# Sequence variants of a minibinder against a DUF985 protein

The target is a DUF985 domain-containing protein from Eubacteriales.

Target sequence: MRLTNGLPDYRFCTDTVTVYHAAFQPEFSCRRTVLNGVYLDERDAAGADAIGTTGQRYCFLLAPCGGWRPVWRPGGAGAQPEEHWFSLEPGDRVMPGEGPVIETAEQWRVFVPAAVPGLAVIREVAAKRLGGQVRHVEAQTEWYKKW

Starting binder sequence: GERRRRLRMLREMLERYIEDTPLEVAAFFLAVLLRFSQRDYGEKTIVAAEALDRETDPARKRAAVARAIELLRAQPVP

In silico complex, binder last:
């Protein structure tokens, strides 16, 4: 990791994920965004192991943004034409690597964590600011069973 | 593995440069390290990270940074 003017360059973020955002009105659409240079960490659901709910997991996702990376625009808000941007919102589905293209509502319906290894649903998102700018976005998924 | 290697990289970067890093930047990346390390060092790191995020007064933020550094120094290197 290199510190430039006291700021790290996020070199520890070496994962790739695919983020899916579905909309159903006026008709089905699914925005598919491949994000490079992120950090994806699968964690045990704390305390669940002690009461017999073993095997519950969730993911922590850290997605740096700005500079040479896409700018975070939740819901596409304020995005300029041809701007390189991404969204990451509660309800989005995320998986490691470059996931499939989803074109139809029928494909979306079966594209769920129970059926797709590594797929998880975003539950919480927090933008982390430094100097008034979002430097990265942190997200936590809903719990799921280990594969 | 890779998670522990990334944790080690972030920790080494902060330890090497923390004293030459502006307070706001130090607090920001210490909070990242603390949240990053929850699996290795436990829930106390989340409490410390939240304290760093919420402090706006420079003196209290400086104290929170010092406490966070002491917390990390007490933990095993991954």
């Amino acid at each position: 990791m290199r510190l430039t003017n006291g700021l790290p360059d996020y070199r520890f973020c070496t994962d790739t994920v695919t983020v899916y955002h579905a909309a159903f009105q006026p008709e089905f659409s699914c925005r598919r965004t491949v994000l490079n240079g992120v950090y994806l960490d699968e964690r045990d659901a704390a305390g669940a192991d002690a009461i017999g709910t073993t095997g519950q997991r969730y993911c922590f996702l850290l997605a740096p943004c700005g500079g040479w990376r896409p700018v975070w625009r939740p819901g596409g808000a304020g995005a300029q034409p041809e701007e390189h941007w991404f969204s990451l919102e509660p309800g989005d589905r995320v998986m490691p690597g470059e996931g499939p293209v989803i074109e139809t509502a029928e494909q979306w319906r079966v594209f769920v964590p129970a059926a797709v290894p590594g797929l998880a649903v975003i539950r919480e998102v927090a933008a982390k600011r430094l100097g008034g700018q979002v430097r990265h976005v942190e997200a936590q998924t809903e719990w799921y069973k280990k594969w | 593995g890779e998670r522990r290697r990334r944790l080690r990289m972030l920790r080494e970067m902060l330890e090497r440069y923390i004293e030459d890093t502006p307070l706001e930047v130090a607090a920001f990346f210490l909070a990242v390290l603390l949240r990053f390390s929850q699996r290795d060092y436990g829930e106390k790191t989340i409490v410390a990270a939240e304290a760093l995020d919420r402090e706006t007064d420079p003196a209290r933020k400086r104290a929170a940074v010092a406490r966070a550094i002491e917390l990390l120094r007490a933990q095993p290197v991954p």

Every structure and every change in binding described here is a computed prediction rather than a measurement.

## Step 1

Q: What do R16E in helix 1 and F29Q in helix 2 do to the starting binder?

A: Together they are predicted to strengthen binding greatly, and this variant becomes the reference for comparison. Binder R16 has no stable partner, whereas E16 touches target M1 and forms a salt bridge with R11, despite the like charge of nearby D9. Binder Q29 trades the ring's contacts with target P8 and Y10 for L3 and D9, hydrogen bonding to the D9 backbone. The whole binder also shifts, and neither mutation can be credited alone.

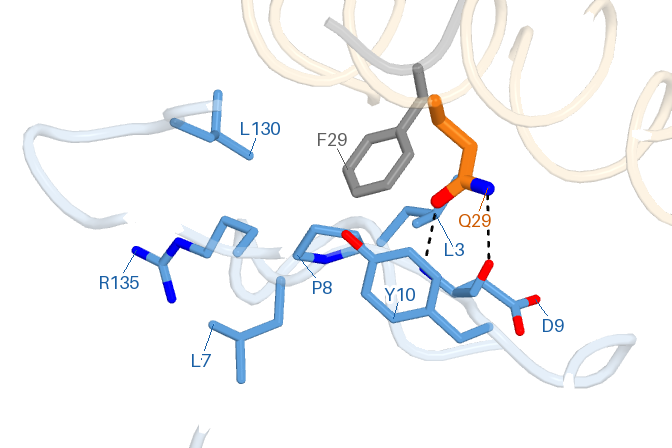
F29Q, with the old side chain gray, the new one orange and target residues, including L3, P8, D9 and Y10, blue. These views use one predicted model apiece and draw its polar contacts as dashes; the description keeps to bonds found in a majority of the models.

## Step 2

Q: How does the reference respond to M9E and M13L in helix 1?

A: The pair is expected to reduce affinity and is dropped. Both methionines lie against target R11 and F12, and M13 also reaches D9. Binder E9 holds no lasting contact and L13 only grazes target R11, so lost packing along this loop is the likely cost.

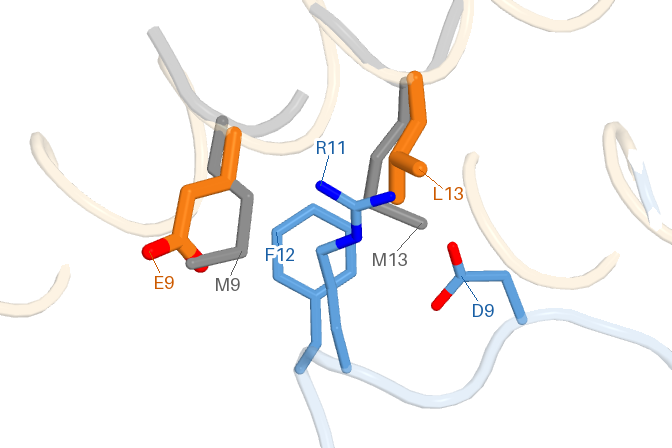
M13L and M9E beside target D9, R11 and F12.

## Step 3

Q: What follows from F28L in helix 2?

A: The variant is a much poorer predicted binder, so F28 stays. Its ring sits among target P8 and the strand residues K128, R129, L130, R135 and H136. Leucine loses R129 and R135, suggesting that a smaller hydrophobic group cannot fill this site.

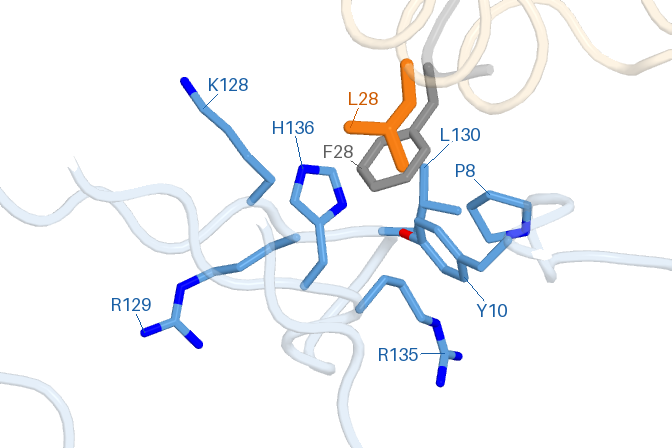
F28L among target P8, K128, R129, L130, R135 and H136.

## Step 4

Q: How does M9N fare together with F28Y?

A: This combination is predicted to weaken binding sharply and is set aside. Tyrosine keeps the ring's contacts and adds hydrogen bonds to target Y10, H136 and the K128 backbone. However, binder N9 lets go of target R11 and F12, and binder E16 loses its salt bridge. Either mutation could be responsible; extra hydrogen bonds do not guarantee a gain.

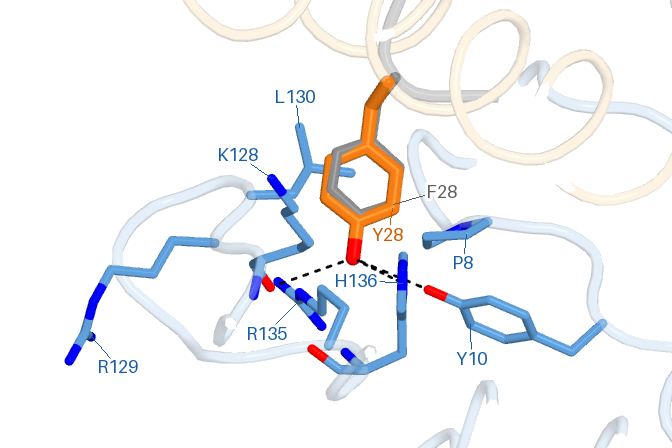
F28Y with target Y10, K128, H136 and their neighbors.

## Step 5

Q: What is the effect of M13A on its own?

A: It is predicted to be harmful, and M13 is retained. Alanine gives up target D9, R11 and F12 and merely brushes M1. Binder M9 also loses target F12, and the E16 salt bridge disappears, so the long methionine probably helps seat this stretch of helix 1.

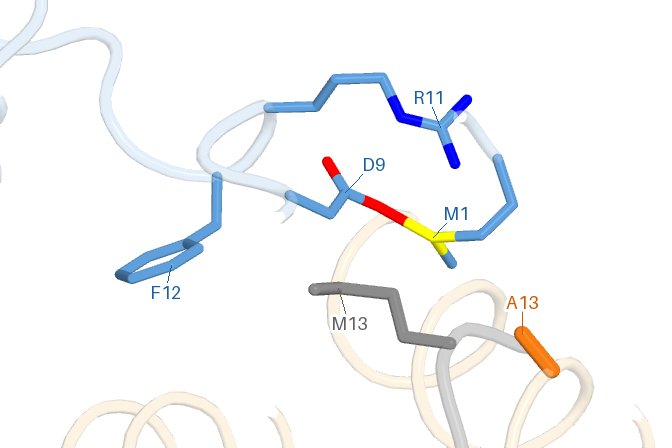
M13A near target M1, D9, R11 and F12.

## Step 6

Q: What happens with F36I and Q38F in helix 2?

A: Predicted binding is about the same, and the reference stands. Like phenylalanine, I36 touches target F12 and Y39 and keeps a backbone hydrogen bond to Y39. Binder F38 loses glutamine's hydrogen bond and packing with target R43, which appear dispensable unless the two mutations offset each other.

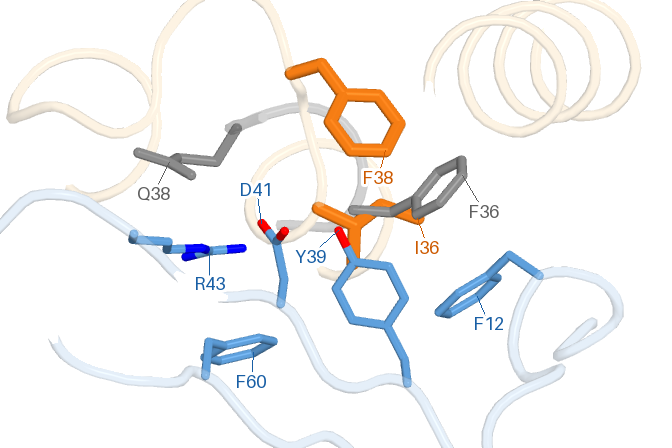
F36I and Q38F with target F12, Y39, D41, R43 and F60.

## Step 7

Q: How do M13F and F28H compare with the reference?

A: They yield a poorer predicted binder and are not kept. Binder F13 meets target M1 and L3 instead of D9, R11 and F12, and the E16 salt bridge is lost. Binder H28 hydrogen bonds to target Y10 but no longer reaches R129 or H136. Both changes may contribute.

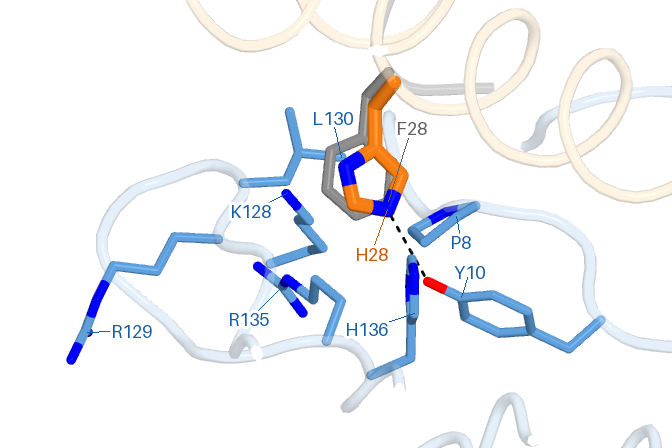
F28H amid target residues including Y10, R129 and H136.

## Step 8

Q: What does Q29K in helix 2 do?

A: It is predicted to be harmless but brings no gain, so Q29 remains. Lysine rests against target L7 and P8 instead of L3 and D9, giving up the hydrogen bond to the D9 backbone. That bond seems replaceable, perhaps because binder R6 and L10 now reach target F12.

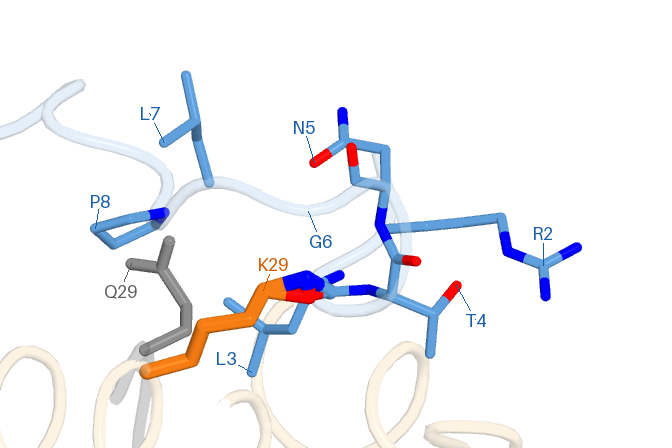
Q29K along the target segment from R2 to P8.

## Step 9

Q: What comes of pairing V25M with F28I in helix 2?

A: Affinity is expected to fall steeply, and both are discarded. Binder M25 adds target L3 and L130 to valine's contact with G6, but I28 keeps only L130 of the ring's partners. Given step 3, losing the ring is the likelier cause.

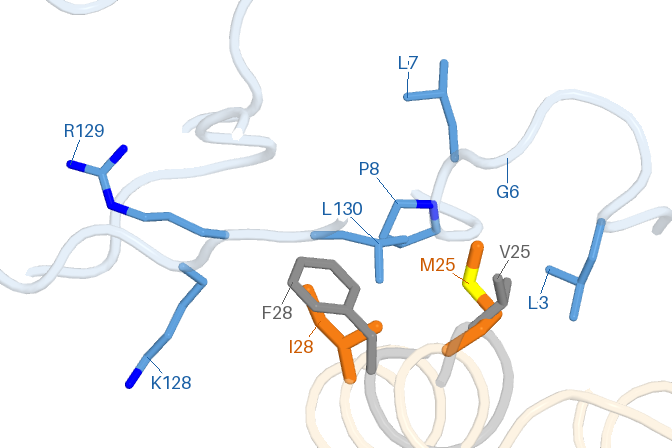
F28I and V25M near target L3, G6, P8 and L130.

## Step 10

Q: How does F36R in helix 2 affect the design?

A: It is expected to enhance affinity and joins the reference. Arginine preserves the contacts with target F12 and Y39, including the backbone hydrogen bond, while binder R39 loses its packing against target D41. These contacts do not explain the gain.

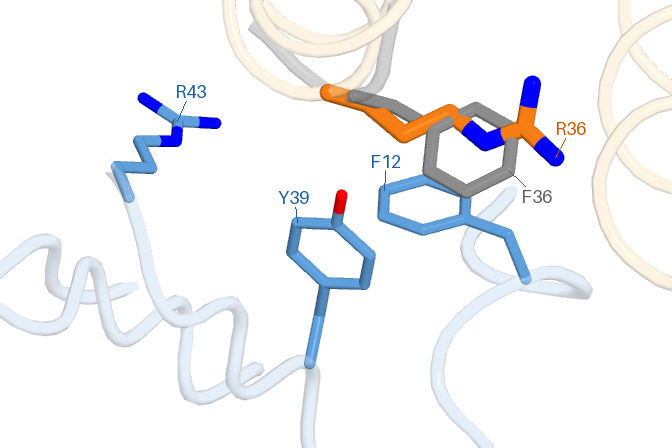
F36R beside target F12, Y39 and R43.

## Step 11

Q: What about R36K at the same position?

A: Lysine is predicted to weaken binding, so R36 stays. It keeps arginine's partners and adds a backbone hydrogen bond to target R43. Yet binder R35 loses packing against target F60 and E138, and binder R39 approaches the like charge of target R57. Positive charge alone apparently does not reproduce arginine's effect.

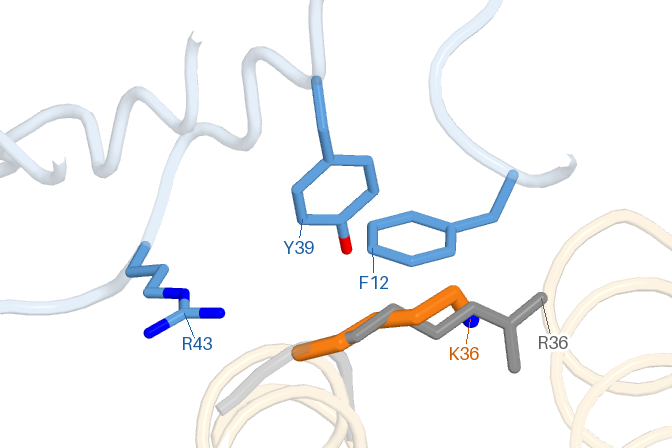
R36K beside target F12, Y39 and R43.

## Step 12

Q: What is the result of F28W?

A: It is predicted to be very harmful and is rejected. The variant cannot be placed reliably on the target, so its contacts are unknown. Tryptophan may be too bulky for the space phenylalanine occupies between target P8 and the strands.

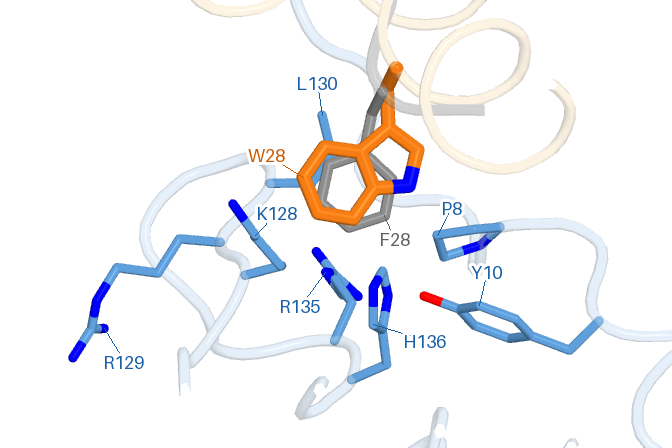
F28W with target P8, K128, L130, H136 and nearby residues.

## Step 13

Q: How does the binder fare with F28E and R39H in helix 2?

A: Predicted binding is far weaker, leaving the reference unchanged. No dependable model of the complex emerges. The mutations put a charge in place of the closely packed ring and remove the arginine that pairs with target D41 and hydrogen bonds to the E42 backbone. Their costs cannot be separated.

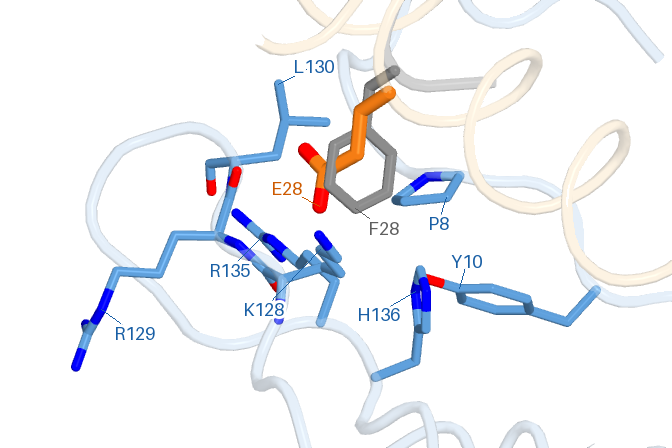
F28E laid onto the earlier design's pose, near target P8, K128, L130 and R135.

## Step 14

Q: What do E16I and F28Y do together?

A: They make a far poorer predicted binder and are not adopted. Its position on the target is uncertain. Isoleucine cannot form the salt bridge to target R11, and tyrosine's added hydroxyl may suit the ring's site poorly, although here, as in step 4, it is not tested alone.

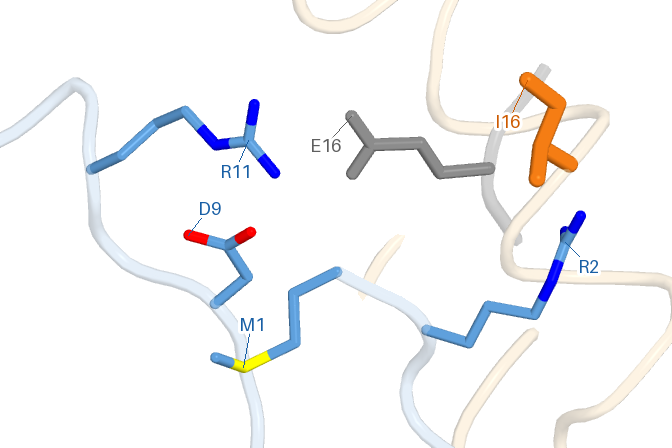
E16I laid onto the earlier design's pose, near target M1, R2, D9 and R11.

## Step 15

Q: What is the effect of Y17I and I18G in the loop after helix 1?

A: The pair is predicted to be helpful and is carried forward. Binder I17 keeps tyrosine's contact with target L3 but loses its hydrogen bond to D9, while position 18 has no persistent partner before or after. Binder D20 gains contact with target T4, as does binder M13 with target F12. Glycine's flexibility might let the loop settle differently, but neither mutation is isolated.

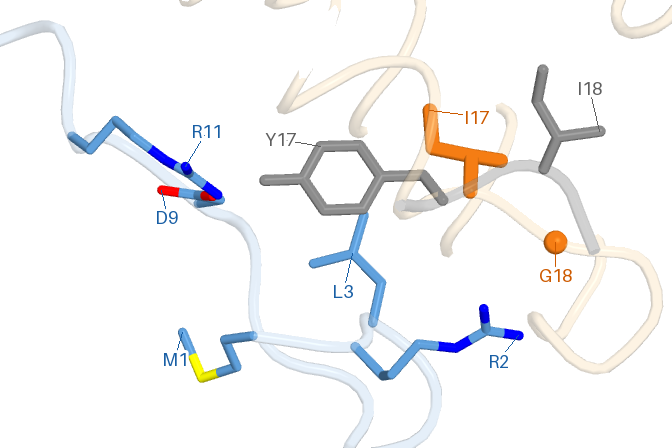
Y17I and I18G near target M1, R2, L3, D9 and R11.

## Step 16

Q: What does D20L do in the same loop?

A: It is expected to reduce affinity greatly, so D20 is kept. Aspartate lies against target T4, whereas the leucine variant has no trustworthy placement. The loop may need a small polar residue here, though the contacts cannot establish why.

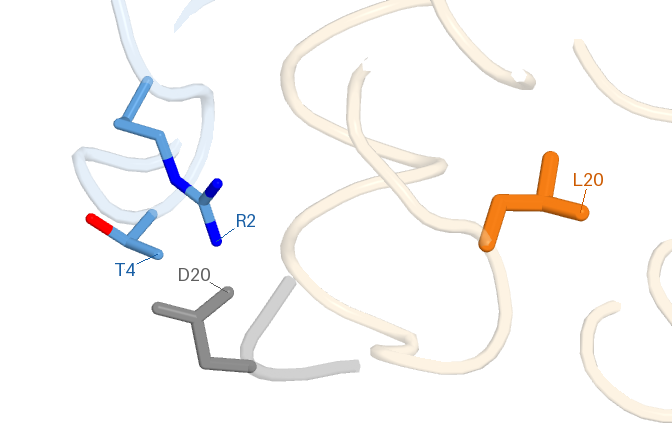
D20L laid onto the earlier design's pose, near target R2 and T4.

## The final design and what the predictions favor

The best design carries R16E, Y17I, I18G, F29Q and F36R. It is a far better predicted binder than the start, with a confidently modelled interface.

Final binder sequence: GERRRRLRMLREMLEEIGEDTPLEVAAFQLAVLLRRSQRDYGEKTIVAAEALDRETDPARKRAAVARAIELLRAQPVP

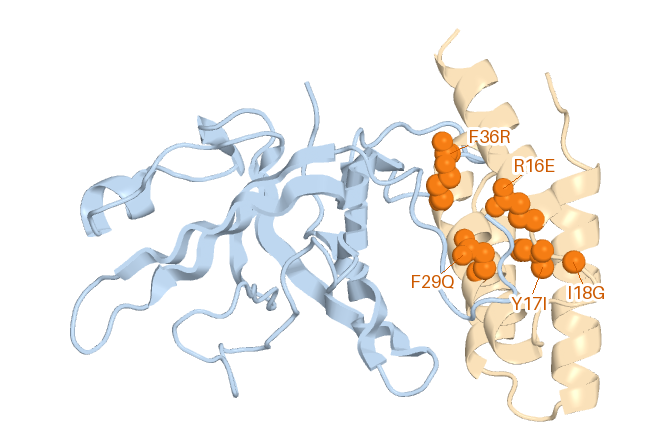
The whole final complex, with the target pale blue, the binder pale orange and side chains that differ from the start as orange spheres.

The predictions most consistently favor phenylalanine at binder position 28, against target P8 and the strands bearing K128 and H136. Leucine and tryptophan are each very costly alone, and every pair of mutations that replaces this residue also fares worse.

Along the target's N-terminal loop, they favor long, flexible methionines at binder positions 9 and 13, with direct evidence only for 13, and a glutamate at 16 facing target R11. The binder's own loop does best with I17 and G18 together and aspartate at 20, while position 29 accepts glutamine or lysine.

Near target F12 and Y39, arginine is preferred at binder position 36 over phenylalanine or lysine. Binder R35, R39 and D53 form modelled salt bridges with target E138, D41 and K128 respectively, though none is tested alone. The predictions argue against resizing the ring at 28, trimming the helix 1 methionines, placing leucine at 20, or accepting lost packing in exchange for extra hydrogen bonds.